# Fitting an antibody to the strand and helix of a HicA toxin

The type II toxin-antitoxin system HicA family toxin from Microcystis aeruginosa presented a mixed chemical surface. A strand and its adjoining loop offered exposed backbone among several arginines and a lysine, while a neighbouring helix displayed acidic, basic and amide side chains close together. An antibody covering this site had to replace the water around those polar groups with suitable partners. The structures and binding outcomes described here were all computed, and none was measured in an assay.

Target sequence: MHECLSNQEINFARLLNAFEKAGFRITRQRKHITMTNGEQTITIPRANPVNAYTMAGIVKEAGLTIEEFLELL

Starting antibody Fv: VH: EVQLQESGPGLVKPSQSLSLTCTVTGYSITSEDYWNWLRQLPGNKLEWMGYISFAGITNYNPSLKRRISITRDTSKNQFFLQLNSVTTEDTATYYCARNEAERIGDFDYWGQGTSVTVSS VL: DIQMTQTTSSLSASLGDRVTISCRASQDIDNYLNWYQQKPDGTVKLLIYYASNLQSGVPSRFSGSGSGTDYSLTISNLDQDDIATYFCQQGAILPYTFGGGTKLEIK

Structure prediction before any mutation:
Amino acid sequence: MHECLSNQEINFARLLNAFEKAGFRITRQRKHITMTNGEQTITIPRANPVNAYTMAGIVKEAGLTIEEFLELL
Amino acid sequence: EVQLQESGPGLVKPSQSLSLTCTVTGYSITSEDYWNWLRQLPGNKLEWMGYISFAGITNYNPSLKRRISITRDTSKNQFFLQLNSVTTEDTATYYCARNEAERIGDFDYWGQGTSVTVSS
Amino acid sequence: DIQMTQTTSSLSASLGDRVTISCRASQDIDNYLNWYQQKPDGTVKLLIYYASNLQSGVPSRFSGSGSGTDYSLTISNLDQDDIATYFCQQGAILPYTFGGGTKLEIK
Repeated sequence: MHECLSNQEINFARLLNAFEKAGFRITRQRKHITMTNGEQTITIPRANPVNAYTMAGIVKEAGLTIEEFLELL
Repeated sequence: EVQLQESGPGLVKPSQSLSLTCTVTGYSITSEDYWNWLRQLPGNKLEWMGYISFAGITNYNPSLKRRISITRDTSKNQFFLQLNSVTTEDTATYYCARNEAERIGDFDYWGQGTSVTVSS
Repeated sequence: DIQMTQTTSSLSASLGDRVTISCRASQDIDNYLNWYQQKPDGTVKLLIYYASNLQSGVPSRFSGSGSGTDYSLTISNLDQDDIATYFCQQGAILPYTFGGGTKLEIK
């Protein structure tokens, strides 16, 4: 897990914005928000802030490096 | 305060394309949020058509997929609806509306609506 | 797609009355249910979001309740300005879908 990610206070809305920039689209929004880019599907919790371990897992599922993700914030 | 206003032709012939513009004032469409098209068909049938996000990503109602295109011009703070191959069943009042990013799923600001009739 | 049903298509009530408008979803939408007011001129406004939260600027005589598949909008102390059609809408699963509307008339 990247140390820079552990120091970020990121709420779920900022994660949605970042993944929209990466080409993901929302398909379902309940307790968790589901997004897809057609090849991969990710699930984002509604949390403020999102746990850094959880966030790193989502970034990996999205097929992004931590560096690529940080550029989208 | 955010304001949305629809504009475009009120009459379209069958088999042609319907094109509408939503002009947004008081907020940049590239800041955040989701910019939607909806329509009200006869019988009070409200239908979500699709959106374009602040990042330019579109999401369409599957019922209209293949016929719908939503685009934008960020320099004019406008987004557009194009609906191809229209029939009389596309006669409706068309609305543009916003989803706020943190809430996503409700439409907190609506345009006034514009009536479009599809007739020969 | 989630089907939203408002079984009452119209109702008539008197000034000062309290009315309740019902909405049912074809599956659990976990309170991602919104209510809108459409005035006769076609103007649409959000009243209630997430089943029970009052939108900013909306009078407190409007309230929402329910859970799961069954939801209600209550309008207390009916006013002439409340002549409108009321729609429920689910925001849980795309495509977003609306109920058929309930037209409120005041006698």

Residues are numbered sequentially along each chain. In the starting model, heavy Y34, F54, A55 and I57 lay against the target helix around N17, E20 and K21. Light G91, A92 and L94 used their backbones to hydrogen-bond with the target strand at T27 and Q29, and light Y32 reached target R30 and R46. Each trial was compared with the parent sequence, meaning the best design up to that point.

## The CDR3 loops and CDR-H2

In trial 1, heavy R103->Y + light Y96->H scored below the parent sequence. Heavy R103 had only grazed target R46, whereas light Y96 had rested against target Q29 and hydrogen-bonded to it. The variant could not be placed reliably on the target. A shorter histidine may have failed to reach Q29, but the two mutations were not tested separately.

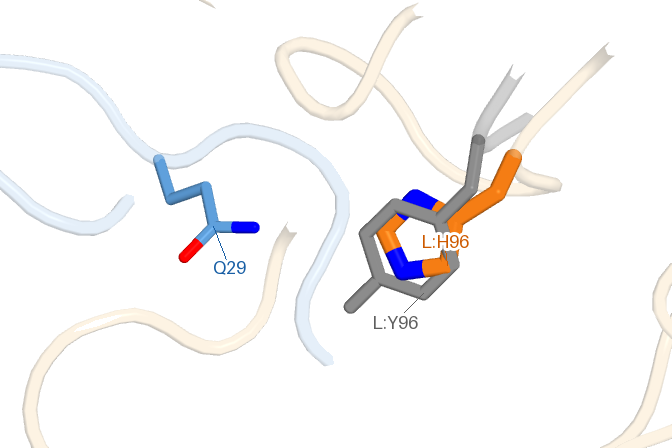
Light Y96->H beside target Q29, with the old side chain in gray, the new one in orange and target residues in blue. Throughout, dashed lines are the polar contacts of just the one model drawn; the text goes by what most predictions agree on, which may be fewer bonds.

Trial 2, heavy N59->Y + heavy E102->D, gave a predicted loss. Heavy N59 had hydrogen-bonded to the backbone of target I26, and heavy E102 had leaned on target A13. No dependable complex emerged, so either the bulk of tyrosine or the shorter reach of aspartate could have been responsible.

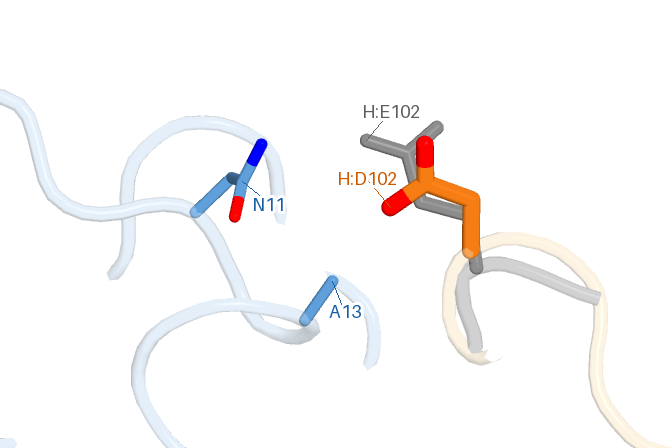
Heavy E102->D with target N11 and A13.

## The light-chain loops and the target strand

Light N31->D, in trial 3, was predicted to bind better and was carried forward. Neither residue at this CDR-L1 position held a steady contact with the target. Elsewhere, light Y32 gained packing against target Q29, while light Y96 lost its hydrogen bond to that residue. These shifts did not clearly explain the gain. Because charges act at a distance, the added carboxylate may have complemented this basic region without touching it.

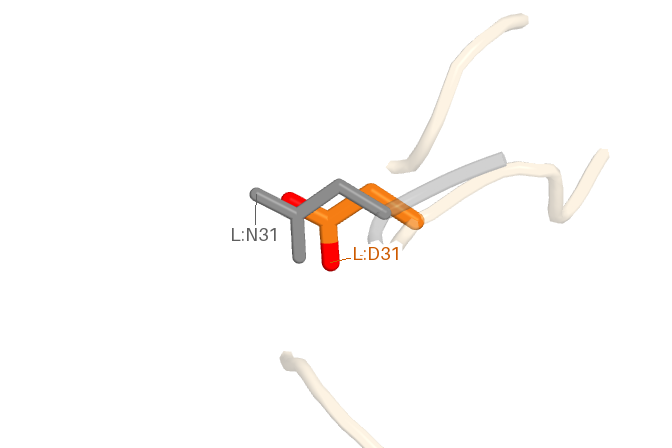
Light N31->D, with no target residue near enough to be drawn.

Trial 4 introduced light L94->F, and predicted affinity was far lower. The leucine, in CDR-L3, had sat against target I26 while its backbone paired with that of target T27. The variant had no credible docking arrangement, suggesting that a rigid aromatic ring did not fit where the backbones met.

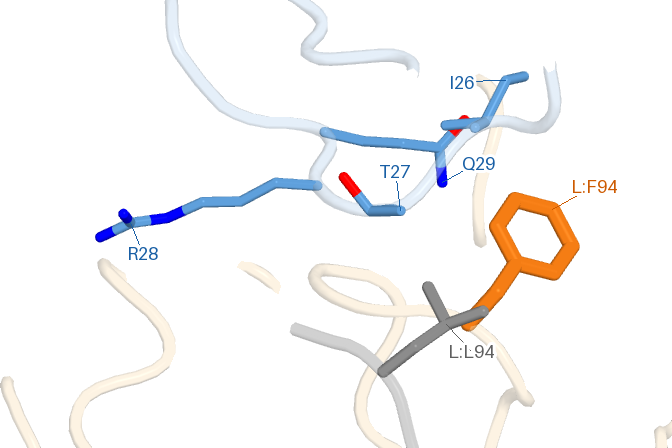
Light L94->F with target I26, T27, R28 and Q29.

Heavy N59->D + light Y32->Q produced a large predicted loss in trial 5. In the parent sequence, heavy N59 now touched target R25. Light Y32 lay across target Q29 and R30, hydrogen-bonding to the R30 backbone and to target R46. Glutamine can form hydrogen bonds but lacks the broad face of tyrosine. That may have mattered, although the variant's placement was uncertain and the heavy-chain mutation could also have contributed.

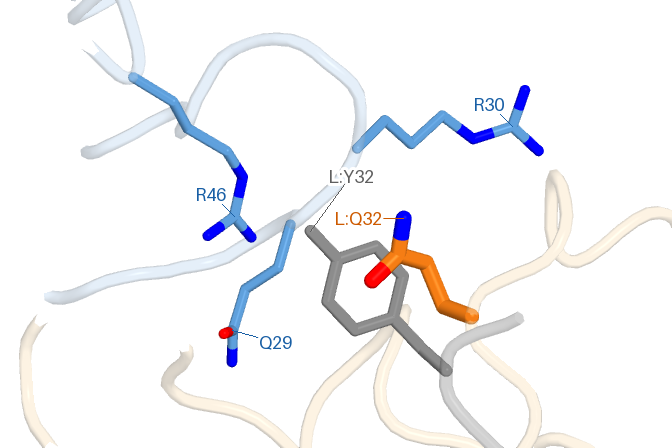
Light Y32->Q with target Q29, R30 and R46.

With light A92->K, trial 6 scored far below the parent sequence. The alanine had made a main-chain hydrogen bond with the backbone of target Q29, and the lysine variant yielded no trustworthy pose. A long, positive side chain plausibly brought both crowding and repulsion near target R30.

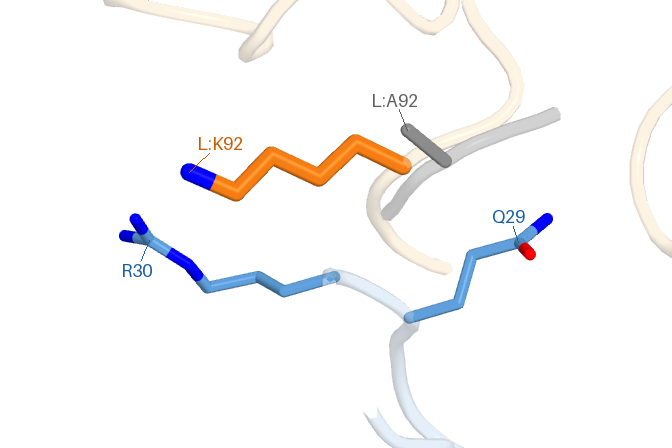
Light A92->K with target Q29 and R30.

## CDR-H2 at the edge of the helix

Trial 7, heavy A55->S, was predicted to bind worse. Although alanine had touched the helix in the starting model, it had no persistent contact in the parent sequence. Serine merely brushed target E20. Its hydroxyl may have given up water without earning a hydrogen bond, though so faint a contact explained little.

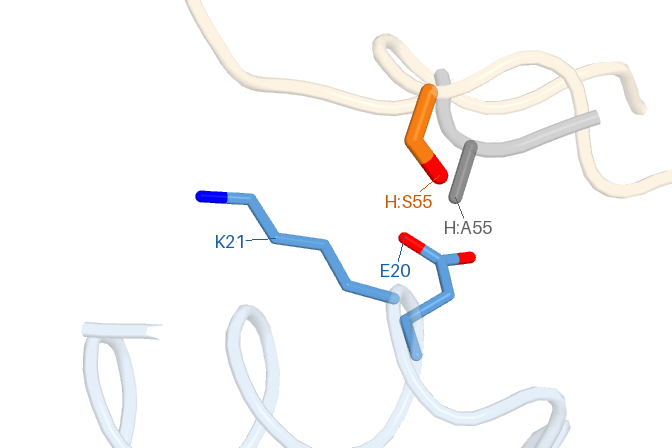
Heavy A55->S with target E20 and K21.

## Around target Q29 and R30

In trial 8, light A92->S brought a predicted gain and joined the parent sequence. Serine preserved the backbone pairing with target Q29 and added a side-chain hydrogen bond to the Q29 backbone. Unlike lysine, it was apparently small enough to fit, and its hydroxyl had the partner that serine at heavy position 55 had lacked.

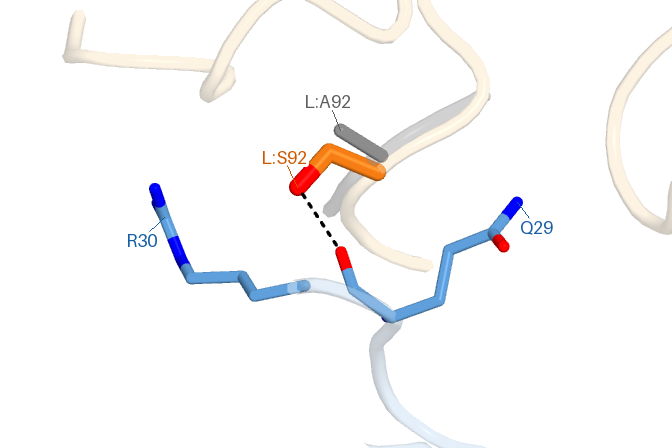
Light A92->S with target Q29 and R30.

Predicted affinity was much lower after light D30->R in trial 9. The aspartate had lain against target R30, and no reliable bound arrangement was found for its replacement. Reversing the charge beside target R30 and K31 probably turned attraction into repulsion.

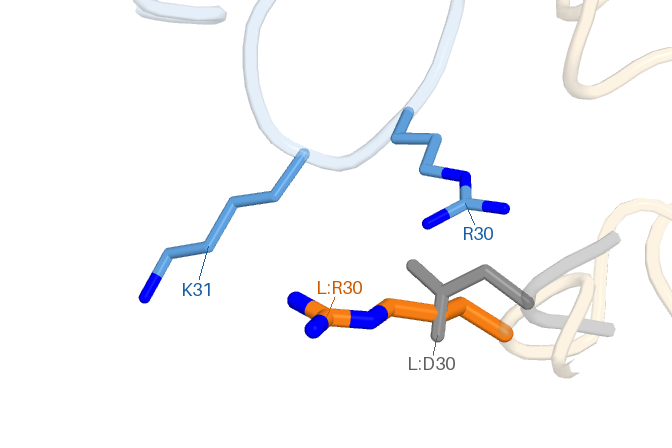
Light D30->R with target R30 and K31.

Light Y32->S scored below the parent sequence in trial 10. Serine kept only a glancing contact with target Q29, giving up the ring's packing and the hydrogen bonds to target R30 and R46. New hydrogen bonds linked light S92 to target R30 and light Y96 to target Q29, but heavy E102 and I104 came away from target F12 and I33, respectively. The new bonds seemingly could not make up for the lost contacts.

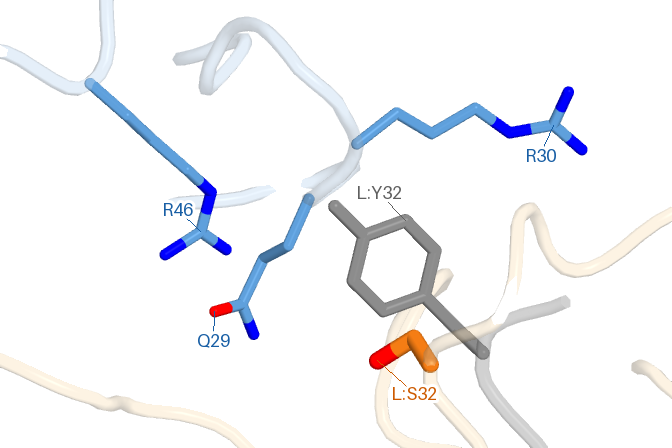
Light Y32->S with target Q29, R30 and R46.

## CDR-H2 between target E20 and R25

Trial 11 combined heavy Y51->I + heavy N59->T, for a predicted loss. Heavy Y51 had hydrogen-bonded to target E20, whereas isoleucine made no lasting contact. Threonine retained the packing on target R25. Heavy S53 picked up a hydrogen bond to E20, and light L94 lost its packing on target I26. The missing tyrosine was a likely cause, though this pair could not establish it.

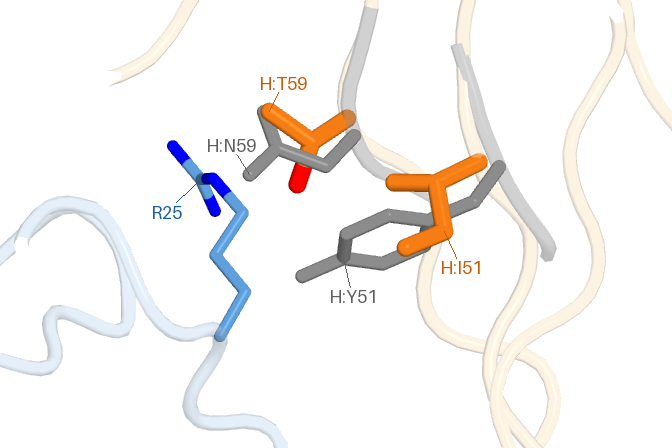
Heavy Y51->I + heavy N59->T with target R25, the old binder overlaid on the new pose.

Heavy Y51->D, alone in trial 12, was predicted to bind worse. Aspartate lost the bond to target E20, and the surrounding contacts shifted. Heavy Y34 engaged E20, heavy I57 left target E20 and K21, and heavy E102 moved from target F12 to A13. A short acid was presumably a poor substitute for a long hydrogen-bond donor facing glutamate.

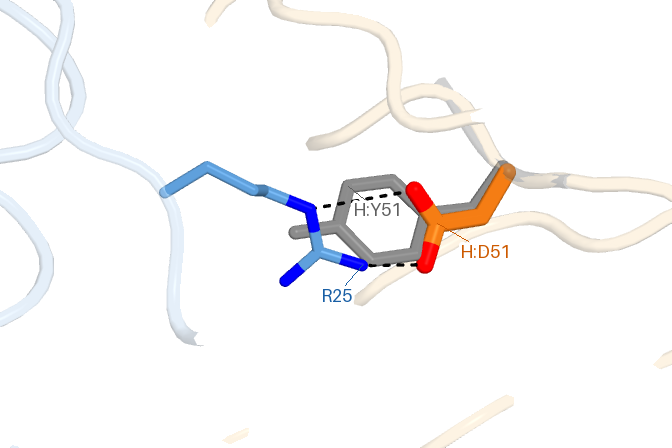
Heavy Y51->D with target R25, the old binder overlaid on the new pose.

For heavy Y51->G in trial 13, predicted affinity was lower. The hydrogen bond to target E20 disappeared with no other contact changes. Taken together, the replacements at this position suggested that tyrosine was useful because it carried a hydroxyl far enough to meet the carboxylate.

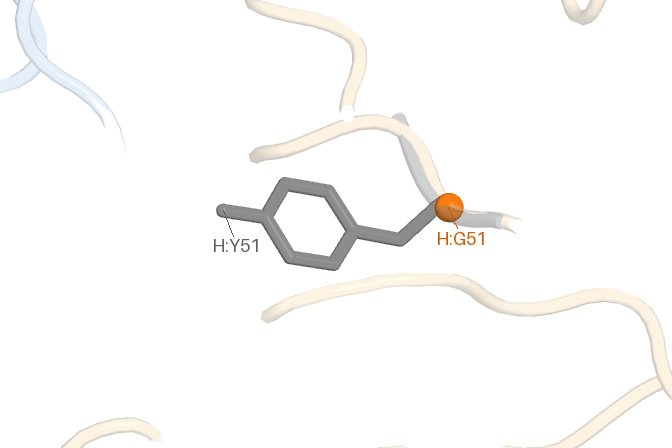
Heavy Y51->G, the old binder overlaid on the new pose, with no target residue near enough to be drawn.

## CDR-L3 on the strand and the heavy-chain loops

In trial 14, light I93->T scored about level with the parent sequence and was not kept. Isoleucine had rested on target R28, while threonine only skimmed target T27 and R28. That packing therefore seemed to contribute little.

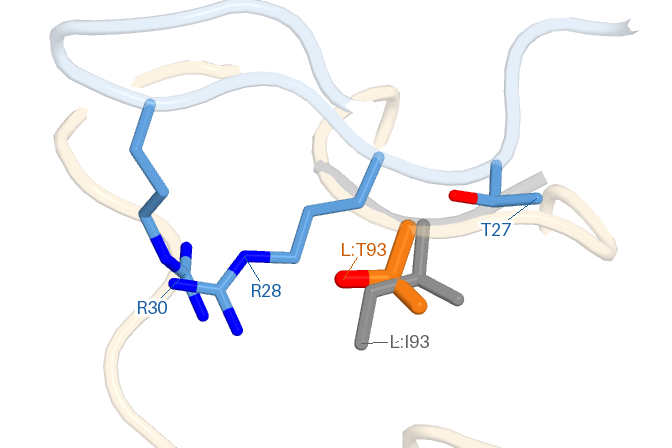
Light I93->T with target T27, R28 and R30.

Heavy S53->D + light L94->Y was predicted to bind far worse in trial 15. Heavy S53 had hydrogen-bonded to target N17, and light L94 had fitted against target I26 and T27 while pairing with the T27 backbone. The variant's position remained unresolved. Tyrosine may have crowded the strand, as suspected for phenylalanine, and aspartate may have been repelled by target E20, but their effects could not be separated.

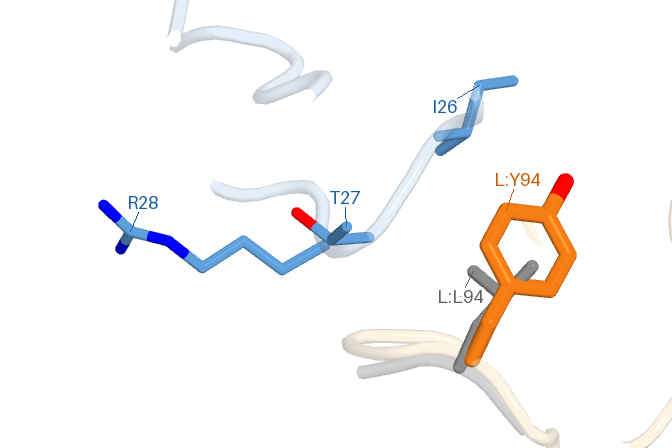
Light L94->Y with target I26, T27 and R28, the variant overlaid on the earlier design's pose.

Trial 16, light S92->W, gave a large predicted loss. Tryptophan removed the hydroxyl that had bonded to the target Q29 backbone, and no convincing complex was obtained. Since lysine had also fared badly here, limited space was the simplest shared explanation.

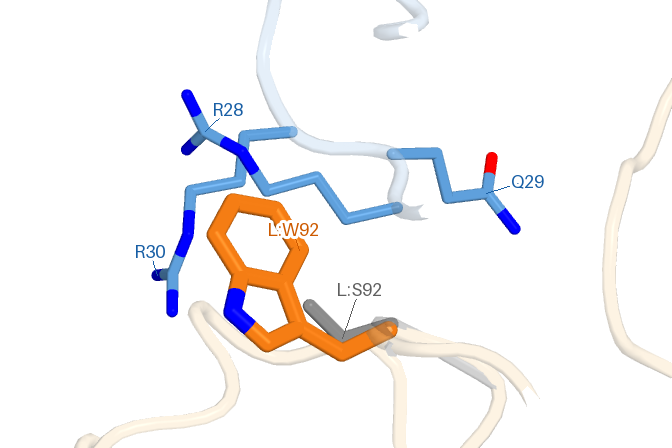
Light S92->W with target R28, Q29 and R30, the variant overlaid on the earlier design's pose.

Heavy D33->S + heavy S53->N scored far above the parent sequence in trial 17, and both mutations were kept. Heavy S53 had bonded only to target N17, whereas the longer asparagine amide bridged N17 and E20. Heavy position 33, in CDR-H1, had no steady contact before or after. Heavy Y34 gained packing and a hydrogen bond with target E20, and heavy E102 bonded to target N11, although heavy I104 lost contact with target I26. Both the amide bridge and the removal of a negative charge could have favored the approach to E20, so neither mutation could take sole credit.

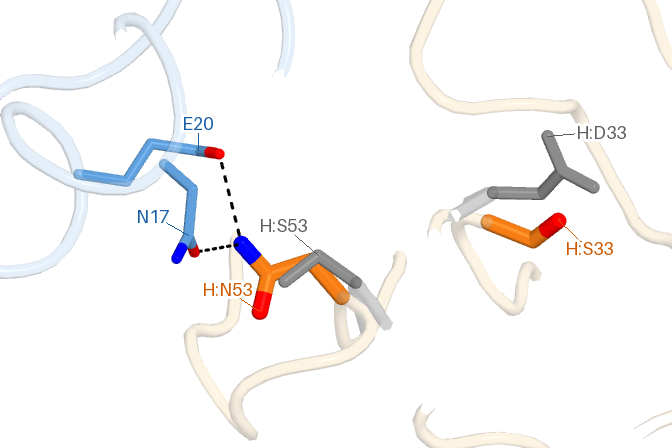
Heavy D33->S + heavy S53->N with target N17 and E20.

Heavy I104->P left predicted affinity essentially unchanged in trial 18 and was not adopted. Proline kept this CDR-H3 position's backbone hydrogen bond and packing with target Q29, but lost the contact with target I33. That contact may have been dispensable, or a stiffer loop may have compensated.

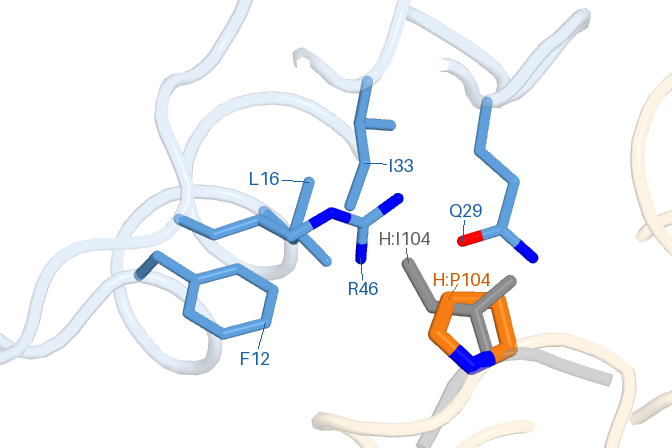
Heavy I104->P with target F12, L16, Q29, I33 and R46.

## The whole interface

The best design came from trial 17 and carried heavy D33->S + heavy S53->N + light N31->D + light A92->S. It was predicted to bind far better than the starting antibody, with a confidently modelled interface.

Final antibody Fv: VH: EVQLQESGPGLVKPSQSLSLTCTVTGYSITSESYWNWLRQLPGNKLEWMGYINFAGITNYNPSLKRRISITRDTSKNQFFLQLNSVTTEDTATYYCARNEAERIGDFDYWGQGTSVTVSS VL: DIQMTQTTSSLSASLGDRVTISCRASQDIDDYLNWYQQKPDGTVKLLIYYASNLQSGVPSRFSGSGSGTDYSLTISNLDQDDIATYFCQQGSILPYTFGGGTKLEIK

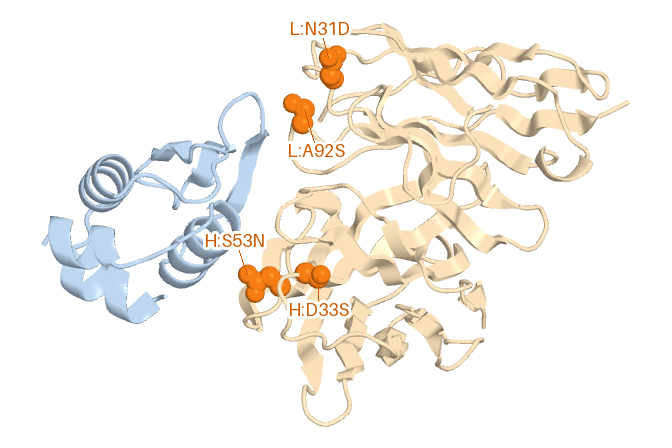
The final complex, with the target in pale blue, the antibody in pale orange and side chains that differ from the start as orange spheres.

Along the target strand, the predictions favored close backbone pairing by CDR-L3, supported by a small hydroxyl side chain at light 92 and leucine at light 94. Near the basic loop, they favored tyrosine at light 32 and acidic residues at light 30 and 31, alongside the salt bridge from light D28 to target R30. At the helix, they favored neutral hydrogen-bond donors around target E20: heavy Y34, Y51 and N53, the last tested only together with heavy S33. Light 93 tolerated threonine, and heavy 104 tolerated proline.

The predictions argued against bulky residues at light 92, aromatic rings at light 94, positive charge at light 30, serine at heavy 55, and shorter replacements for light Y32 or heavy Y51.